# Mutating a nanobody against an Acinetobacter VapC toxin

The target is a type II toxin-antitoxin system VapC family toxin from Acinetobacter.

Target sequence: MTQSYVFDTNAILYALMKGVHIEKNLHSISVITEMELLSYSKLTLQDEVTLRGILSFFHCVELTQEIKQHAIWFRKNTGLKLPDSIVAATSLFCNCTLITSDKKLLNTPHIQTISFEKLYGI

Starting nanobody, numbered sequentially along the chain: QVQLQESGGGLVQPGGSLRLSCAASGRVDSDDHWSWFRQAPGKEREFVAVALGGSDSTFYADSVQGRFTVSRDDAKNTVYLQMNSLKPEDTAVYYCAIGDIFLFTLSYRYWGQGTQVTVSA

The two are predicted to dock like this:
């Protein structure tokens, strides 16, 4: 059975670095993750092509009403900064495990998380 | 403005070990990634290892996985690279760098001047 995940920014970069196979249209990212990766002002044209290529494999989940409500709760109750609150809320909305190495996200209640190391074998 | 200075490079025989250090002048944000890159003669600069900001996680290029260990000491403003089981193909100038997207060299805001590591019989 193939499990669907939500990837954070570093999960995308790790997958790219290791050449991990990403099945098209299986996994999701928050719109915040897409914005973070594509808004860095010093990307080369090659880097941007590479990033857009891997991002095209994901469902980009928009900031819907329900995700907004969850993000507000996470920001109020967990001390997460707003971008991370939206990522956590996206994971909850999708009912998908969040792949992250961030300590605060790994310890966030009410969502399932896994570190890159555990999922991909270090 | 942060300045980075590497040290600890040198000549070593295959199978040997070296420990590189990189000290920063000025405070480094704990959320910034602290990385090592290397550049062999005639090759492009390549990623080696990163100590992620905001995390205990470290990531390594496949070519060094299991042999190199990166660590950071934010209180001392220093990152280290322990290099074991060195091979001739590890010969390169090693650079430390600080940035916010660990894979892409242009995303790094601060770079050291580099330290030479030579592995030869």
């Amino acid at each position: 059975m193939t499990q669907s995940y939500v990837f954070d920014t570093n999960a995308i970069l790790y997958a790219l670095m290791k050449g991990v196979h990403i099945e098209k249209n299986l996994h999701s990212i928050s719109v915040i993750t897409e914005m973070e990766l594509l808004s860095y002002s010093k990307l080369t044209l090659q880097d941007e092509v590479t990033l857009r290529g891997i991002l095209s494999f994901f469902h980009c989940v928009e900031l819907t009403q329900e995700i907004k409500q969850h993000a507000i709760w996470f920001r109020k109750n967990t001390g997460l900064k707003l971008p991370d609150s939206i990522v956590a809320a996206t994971s909850l909305f999708c009912n998908c495990t969040l792949i992250t190495s961030d300590k605060k996200l790994l310890n966030t209640p009410h969502i399932q998380t896994i570190s890159f190391e555990k999922l991909y074998g270090i | 403005q942060v300045q980075l200075q590497e040290s600890g490079g040198g000549l070593v025989q295959p199978g040997g070990s070296l420990r590189l250090s990189c000290a920063a002048s000025g405070r480094v944000d704990s959320d910034d990634h602290w990385s090592w890159f290397r550049q062999a003669p005639g090759k492009e600069r390549e990623f080696v290892a990163v100590a992620l900001g905001g995390s205990d996680s470290t990531f390594y290029a496949d070519s060094v996985q299991g042999r190199f260990t990166v660590s950071r000491d934010d209180a001392k403003n220093t990152v280290y690279l322990q290099m074991n089981s060195l091979k001739p193909e590890d010969t390169a100038v090693y650079y430390c760098a600080i940035g916010d997207i660990f894979l892409f060299t242009l995303s790094y805001r601060y770079w050291g001047q580099g330290t030479q590591v030579t592995v030869s019989a």

All structures here are predicted, and every binding verdict is computed from their interfaces rather than measured.

## F102W

Problem. Suppose F102W were present in the starting nanobody, our initial template. Would it be a poorer predicted binder?

Solution. No, a far better one. In the binder's CDR3, F102 rests against target L13 and M17. Tryptophan keeps both, reaches target Y14 and hydrogen-bonds to target N10, while binder L103 gains contact with L13. The larger ring and its NH donor probably suit this hydrophobic patch with a polar edge. This mutant becomes the template.

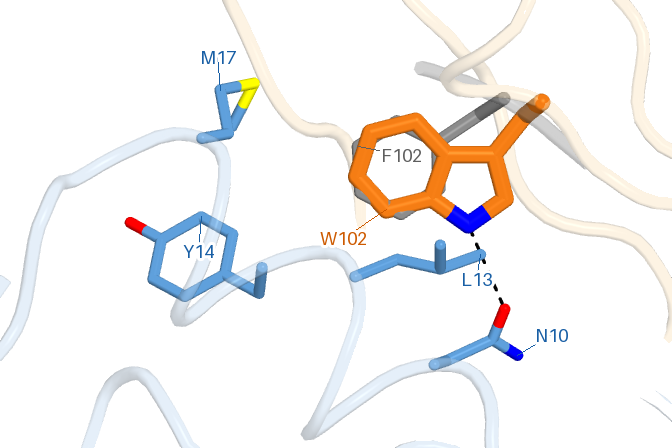
F102W with target N10, L13, Y14 and M17; close-ups show the old side chain in gray, the new in orange and the target in blue. Here and below, any dashes link polar atoms that lie close in one sampled model; the discussion ignores those that don't recur across predictions.

## F59L, I101V and L106I

Problem. Do F59L, I101V and L106I together undermine the template's predicted binding?

Solution. Yes, they do. In CDR2, L59 keeps phenylalanine's contacts with target Y14 and M17. In CDR3, V101 retains target L13 and Y40 but loses L37, and I106 stays on target K42 while trading T44 for L43. Smaller side chains may fill the interface less well, but no single mutation can be blamed. The template stands.

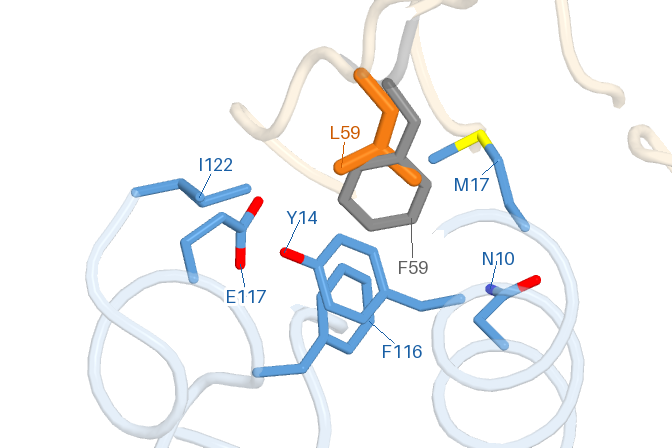
F59L with target Y14, M17 and F116.

## L106S

Problem. Should L106S go into an affinity-maturation round?

Solution. Yes; it is predicted to boost binding. Binder L106 lies against target K42 and T44. Serine gives up T44, keeps K42 and hydrogen-bonds to target D47. A small hydroxyl group seems to suit these polar surroundings better than a hydrocarbon. L106S joins the template.

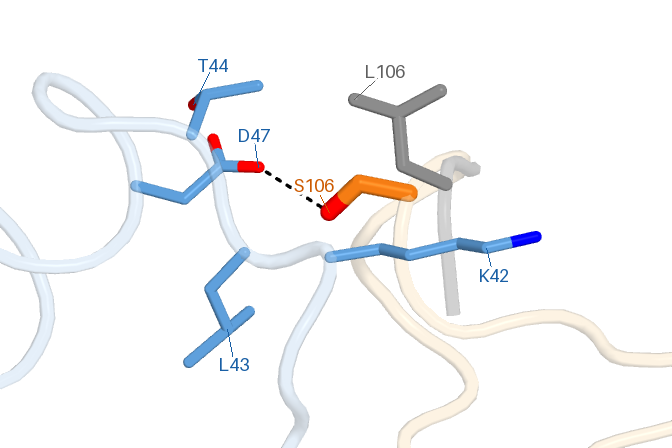
L106S with target K42, T44 and D47.

## F104R

Problem. Is the F104R mutant expected to bind more tightly than the template?

Solution. No; predicted binding is far weaker. Binder F104, in CDR3, sits against target D47 and L51. Arginine might seem a natural partner for D47, but the mutant cannot be placed reliably on the target, so its contacts are unknown. The site plausibly needs a hydrophobic group. F104 stays.

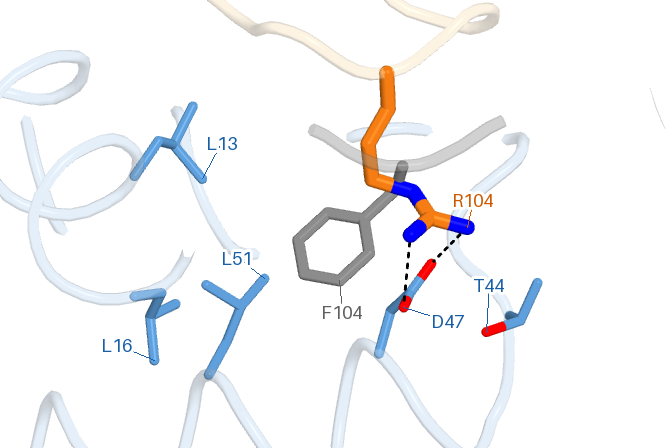
F104R with target L13, L16, D47 and L51.

## S55V

Problem. Would S55V be a step backward in predicted binding?

Solution. Yes, a large one. In CDR2, binder S55 nestles against target S101 and hydrogen-bonds to its backbone. Valine has no hydroxyl and lies against target D102 instead. Binder S57 takes over the S101 bond but releases target E117, and the backbone bond between binder G54 and target K103 disappears. The loop's hydrogen bonds appear to depend on one another. S55 stays.

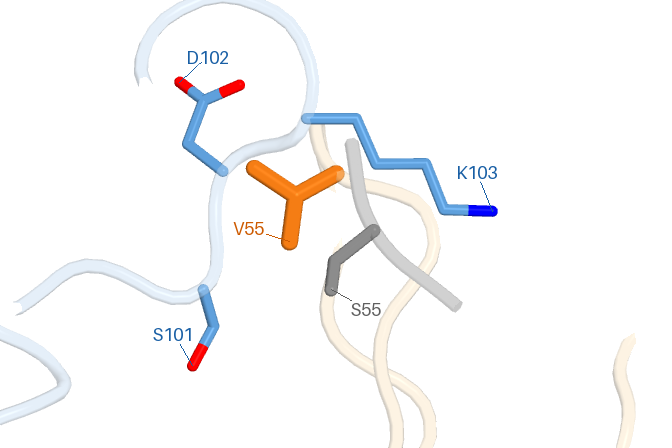
S55V with target S101, D102 and K103.

## S55E

Problem. Is S55E predicted to strengthen or weaken binding?

Solution. To weaken it. Glutamate trades serine's bond to target S101 for one to target N10, and brings a negative charge close to target D102. Again binder G54 loses target K103 and binder S57 loses target E117. Repulsion may contribute, but neutral valine breaks the same bonds, so losing the small serine is the likelier common cause. The template is unchanged.

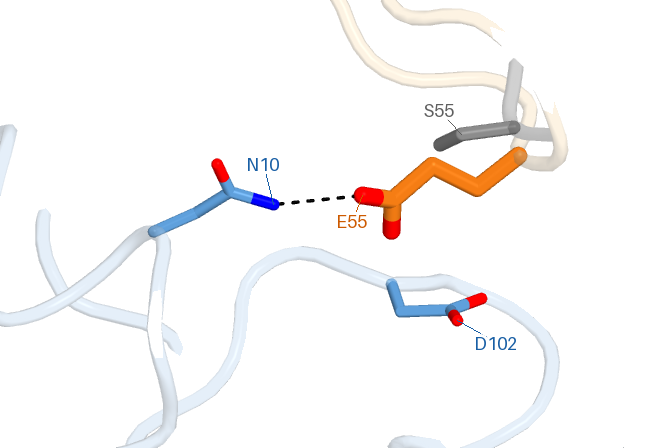
S55E with target N10 and D102, the old binder overlaid on the new pose.

## D31S

Problem. Suppose D31S were present. Would the nanobody be a poorer predicted binder?

Solution. No, about as good as before. In CDR1, binder D31 forms a salt bridge with target K81, whereas serine makes no lasting contact. The bridge seems to add little, as is common when water competes for charged groups. The template keeps D31.

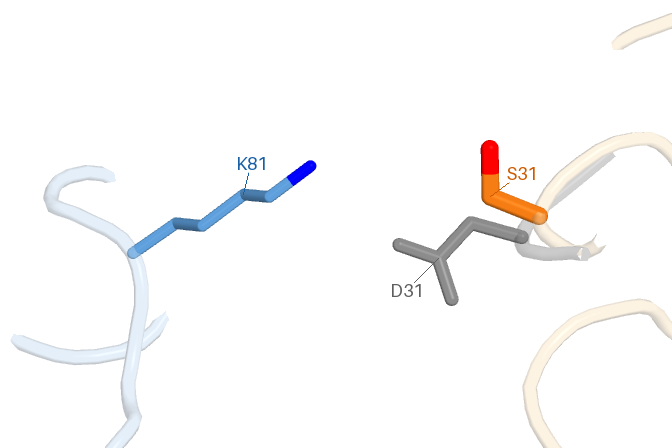
D31S with target K81.

## I101Y

Problem. Does I101Y undermine what the template does well?

Solution. Yes, predicted binding falls. Binder I101 touches target L13 and Y40. Tyrosine keeps both, adds target E36 and hydrogen-bonds to the backbone of target E36 and L37. Elsewhere, binder S55 fits less closely against target S101, and binder F59 moves from target F116 to E117. The rigid ring may earn its local contacts by shifting CDR2. I101Y is dropped.

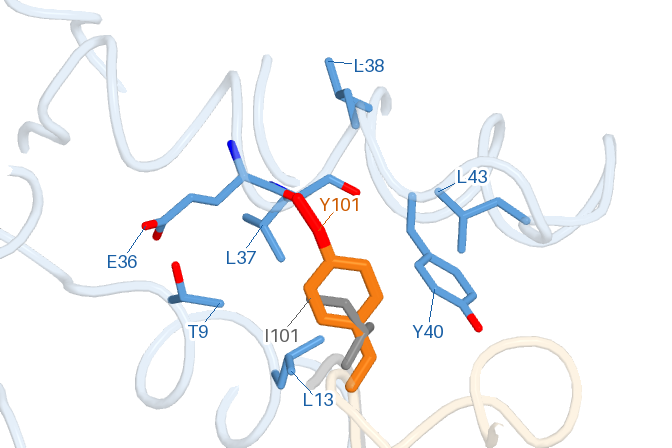
I101Y with target L13, E36, L37 and Y40.

## G54N, S55Y and S107D

Problem. Should G54N, S55Y and S107D go into affinity maturation together?

Solution. No; predicted binding drops sharply. Binder N54 only grazes target K81, without glycine's backbone bond to target K103. Binder Y55 leaves target S101 for D102, and in CDR3, D107 merely brushes target Y40, against which serine rests. Binder S57 also loses target E117. The pattern resembles the other S55 replacements, though this mutant cannot separate the three effects. The template stands.

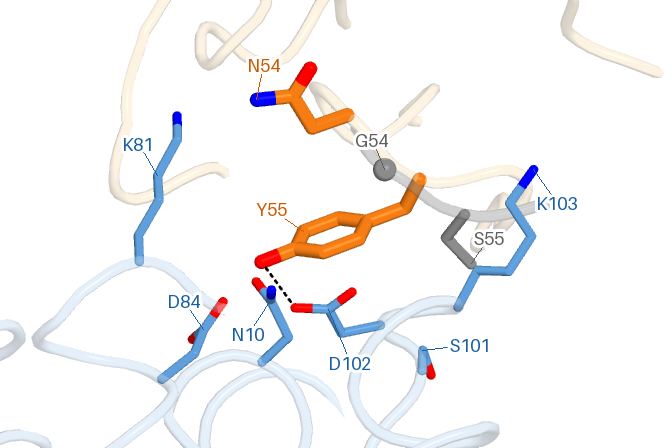
S55Y and G54N with target K81, S101, D102 and K103.

## S57K

Problem. Is the S57K mutant expected to bind more tightly than the template?

Solution. No; predicted binding is much weaker. Binder S57, in CDR2, hydrogen-bonds to target E117. Despite its opposite charge, lysine forms no salt bridge there and lies against target S101. Binder G54 loses target K103, and binder F59 loses target F116. The side chain is probably too long for this spot. S57 stays.

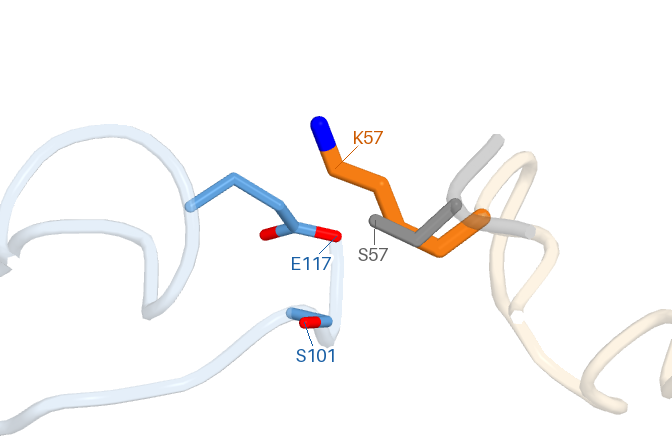
S57K with target S101 and E117.

## S57N

Problem. Would S57N be a step backward in predicted binding?

Solution. Yes, by a wide margin. Asparagine abandons target E117 and bonds to the backbone of target S101, while binder S55 loses its own bond there. The link from binder G54 to target K103 goes too. Even a modestly larger polar residue seems to upset the loop. The template keeps serine.

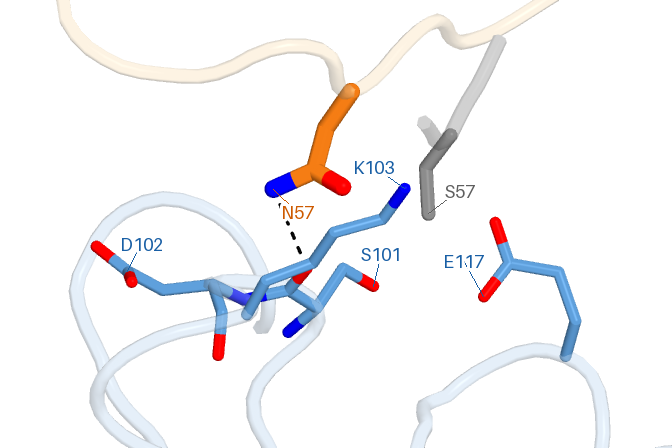
S57N with target S101, K103 and E117.

## D31E

Problem. Is D31E predicted to strengthen or weaken binding?

Solution. Neither; predicted binding stays about the same. Glutamate loses the salt bridge to target K81 and approaches the like-charged target D102, without evident cost. Together with D31S, this suggests a tolerant position. D31 remains.

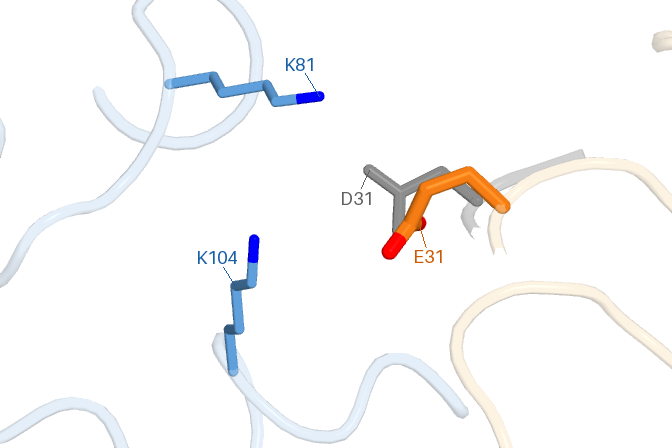
D31E with target K81 and K104.

## L52Q

Problem. Suppose L52Q were present. Would the nanobody be a poorer predicted binder?

Solution. Yes, far poorer. In CDR2, binder L52 leans on target N10. Glutamine hydrogen-bonds to N10 instead, but binder S55 loses target S101 and binder G54 loses target K103. Leucine may brace the loop in a way that one new polar bond cannot replace. L52 stays.

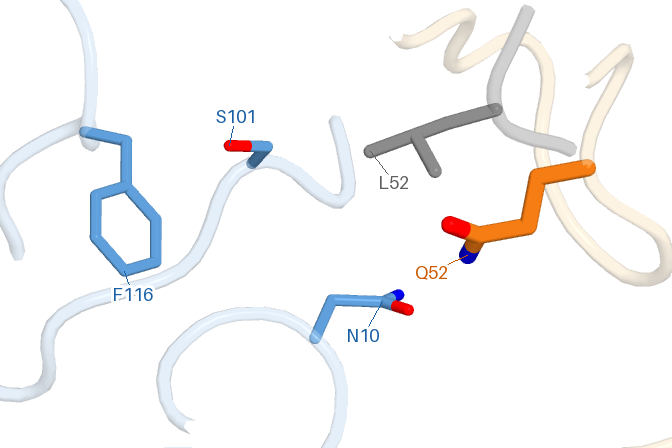
L52Q with target N10, S101 and F116.

## G54N

Problem. Does G54N alone undermine what the template does well?

Solution. No, it is predicted to build on it. Asparagine preserves glycine's backbone bond to target K103 and adds a hydrogen bond to target D102, apparently extending the network without disturbing it. The earlier triple mutant's decline therefore probably stems from S55Y, S107D or the combination. G54N joins the template.

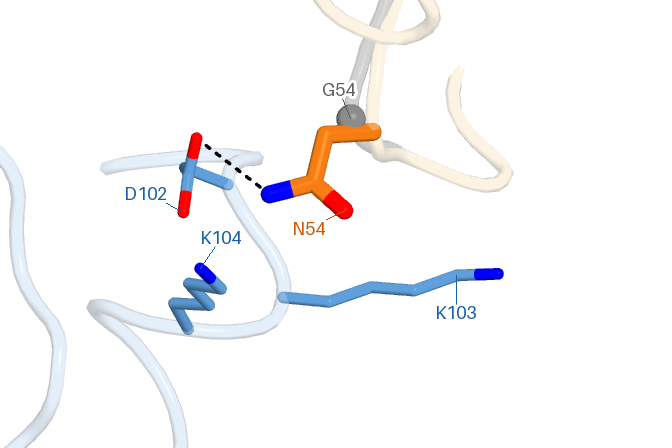
G54N with target D102, K103 and K104.

## T105P

Problem. Should T105P go into affinity maturation?

Solution. It is optional; predicted binding is essentially unaffected. Neither threonine nor proline at this CDR3 position holds a contact with the target, although binder F104 gains target L13. The loop seems to tolerate proline's constrained backbone. The template keeps T105.

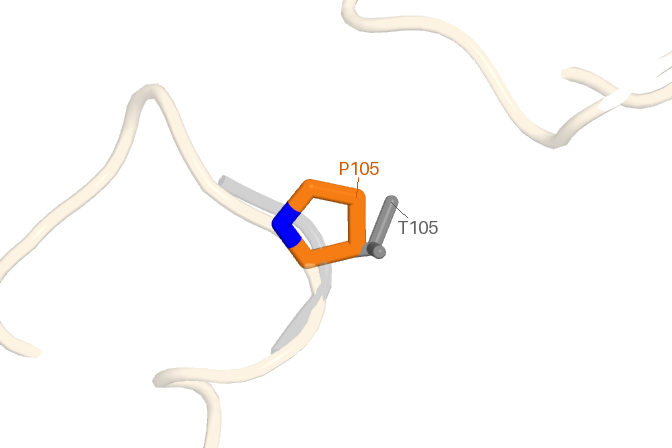
T105P, with no target residue near enough to draw.

## I101M, S107A and Y108L

Problem. Is the mutant carrying I101M, S107A and Y108L expected to bind more tightly than the template?

Solution. Yes, predicted binding is tighter. Binder M101 keeps target L13 and Y40 and adds L37 and L51. Binder A107 rests on Y40 as serine does, and neither residue at binder position 108 engages the target consistently. Flexible methionine may fit where tyrosine's ring does not, but its share of the gain is not isolated. All three join the template.

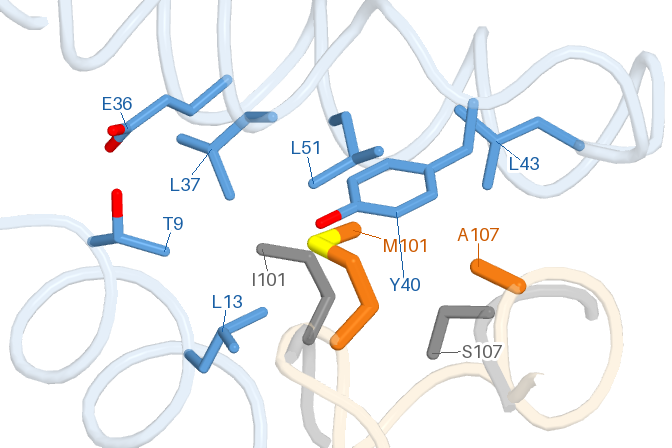
I101M and S107A with target L13, L37, Y40 and L51.

## L103V

Problem. Would L103V be a step backward in predicted binding?

Solution. Yes. In CDR3, binder L103 covers target L16 and M17, whereas valine touches only target L13. Binder Q65, in the framework, also loses its hydrogen bond to target K18. Valine probably lacks the reach to cover this hydrophobic surface. L103 stays.

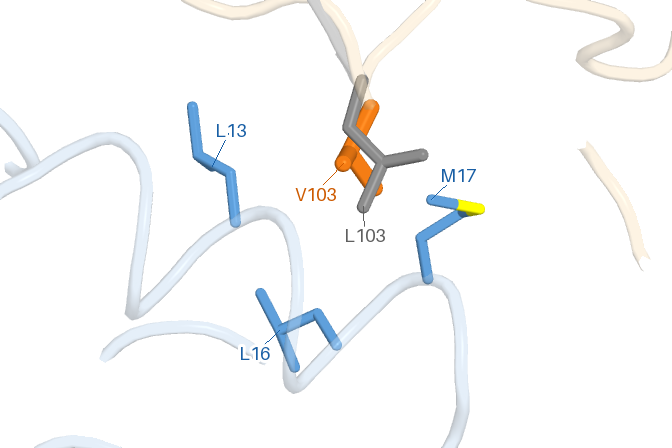
L103V with target L13, L16 and M17.

## W102Y

Problem. Is W102Y predicted to strengthen or weaken binding?

Solution. To weaken it greatly. Tyrosine keeps target L13 but loses Y14, M17 and the hydrogen bond to N10. New bonds from binder D100 to target Y40 and binder S106 to the target K42 backbone do not compensate. With phenylalanine also inferior, the site seems to need tryptophan's double ring and the placement of its NH. W102 stays.

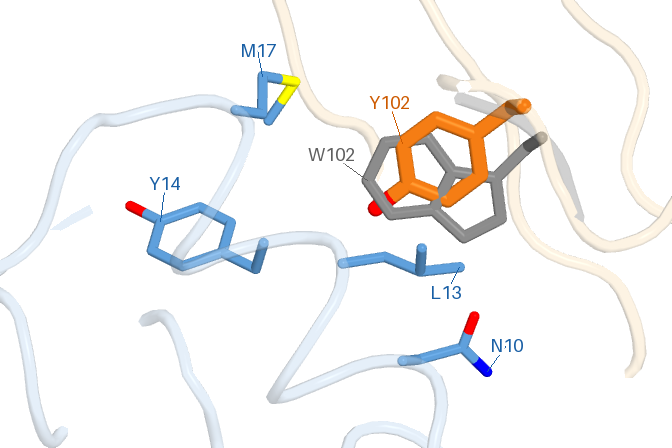
W102Y with target L13, Y14, M17 and N10.

## What the target wants

The best design carries G54N, I101M, F102W, L106S, S107A and Y108L. Its interface is confidently modelled, and its predicted binding is far better than the starting nanobody's.

Final sequence: QVQLQESGGGLVQPGGSLRLSCAASGRVDSDDHWSWFRQAPGKEREFVAVALGNSDSTFYADSVQGRFTVSRDDAKNTVYLQMNSLKPEDTAVYYCAIGDMWLFTSALRYWGQGTQVTVSA

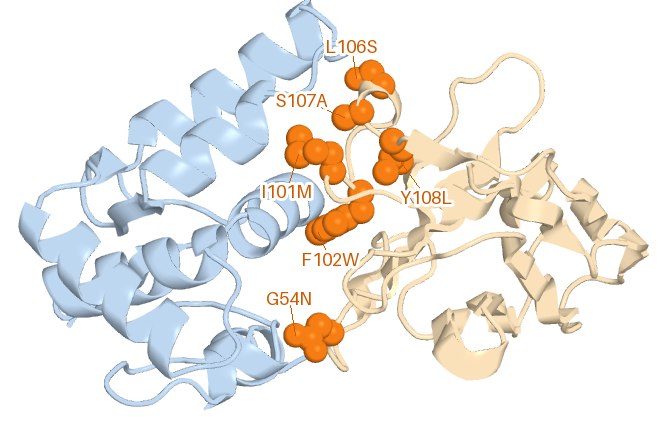
The final complex, with the target in pale blue, the binder in pale orange and side chains that differ from the start as orange spheres.

The predictions favor a hydrophobic CDR3 over target L13, Y14, L16, M17, L37, Y40 and L51. That means tryptophan at binder position 102, leucine at 103, phenylalanine at 104 and probably a flexible nonpolar residue such as methionine at 101. At the polar edge, they favor serine at binder position 106, facing target D47.

In CDR2, they favor precisely placed hydrogen bonds: binder N54 to target D102 and K103, binder S55 to target S101, and binder S57 to target E117, apparently supported by binder L52. Binder positions 31 and 105 tolerate the changes tried.

They disfavor larger residues at binder positions 55 and 57, smaller ones at 102 and 103, tyrosine at 101, arginine at 104, and any new hydrogen bond gained at the expense of the CDR2 network.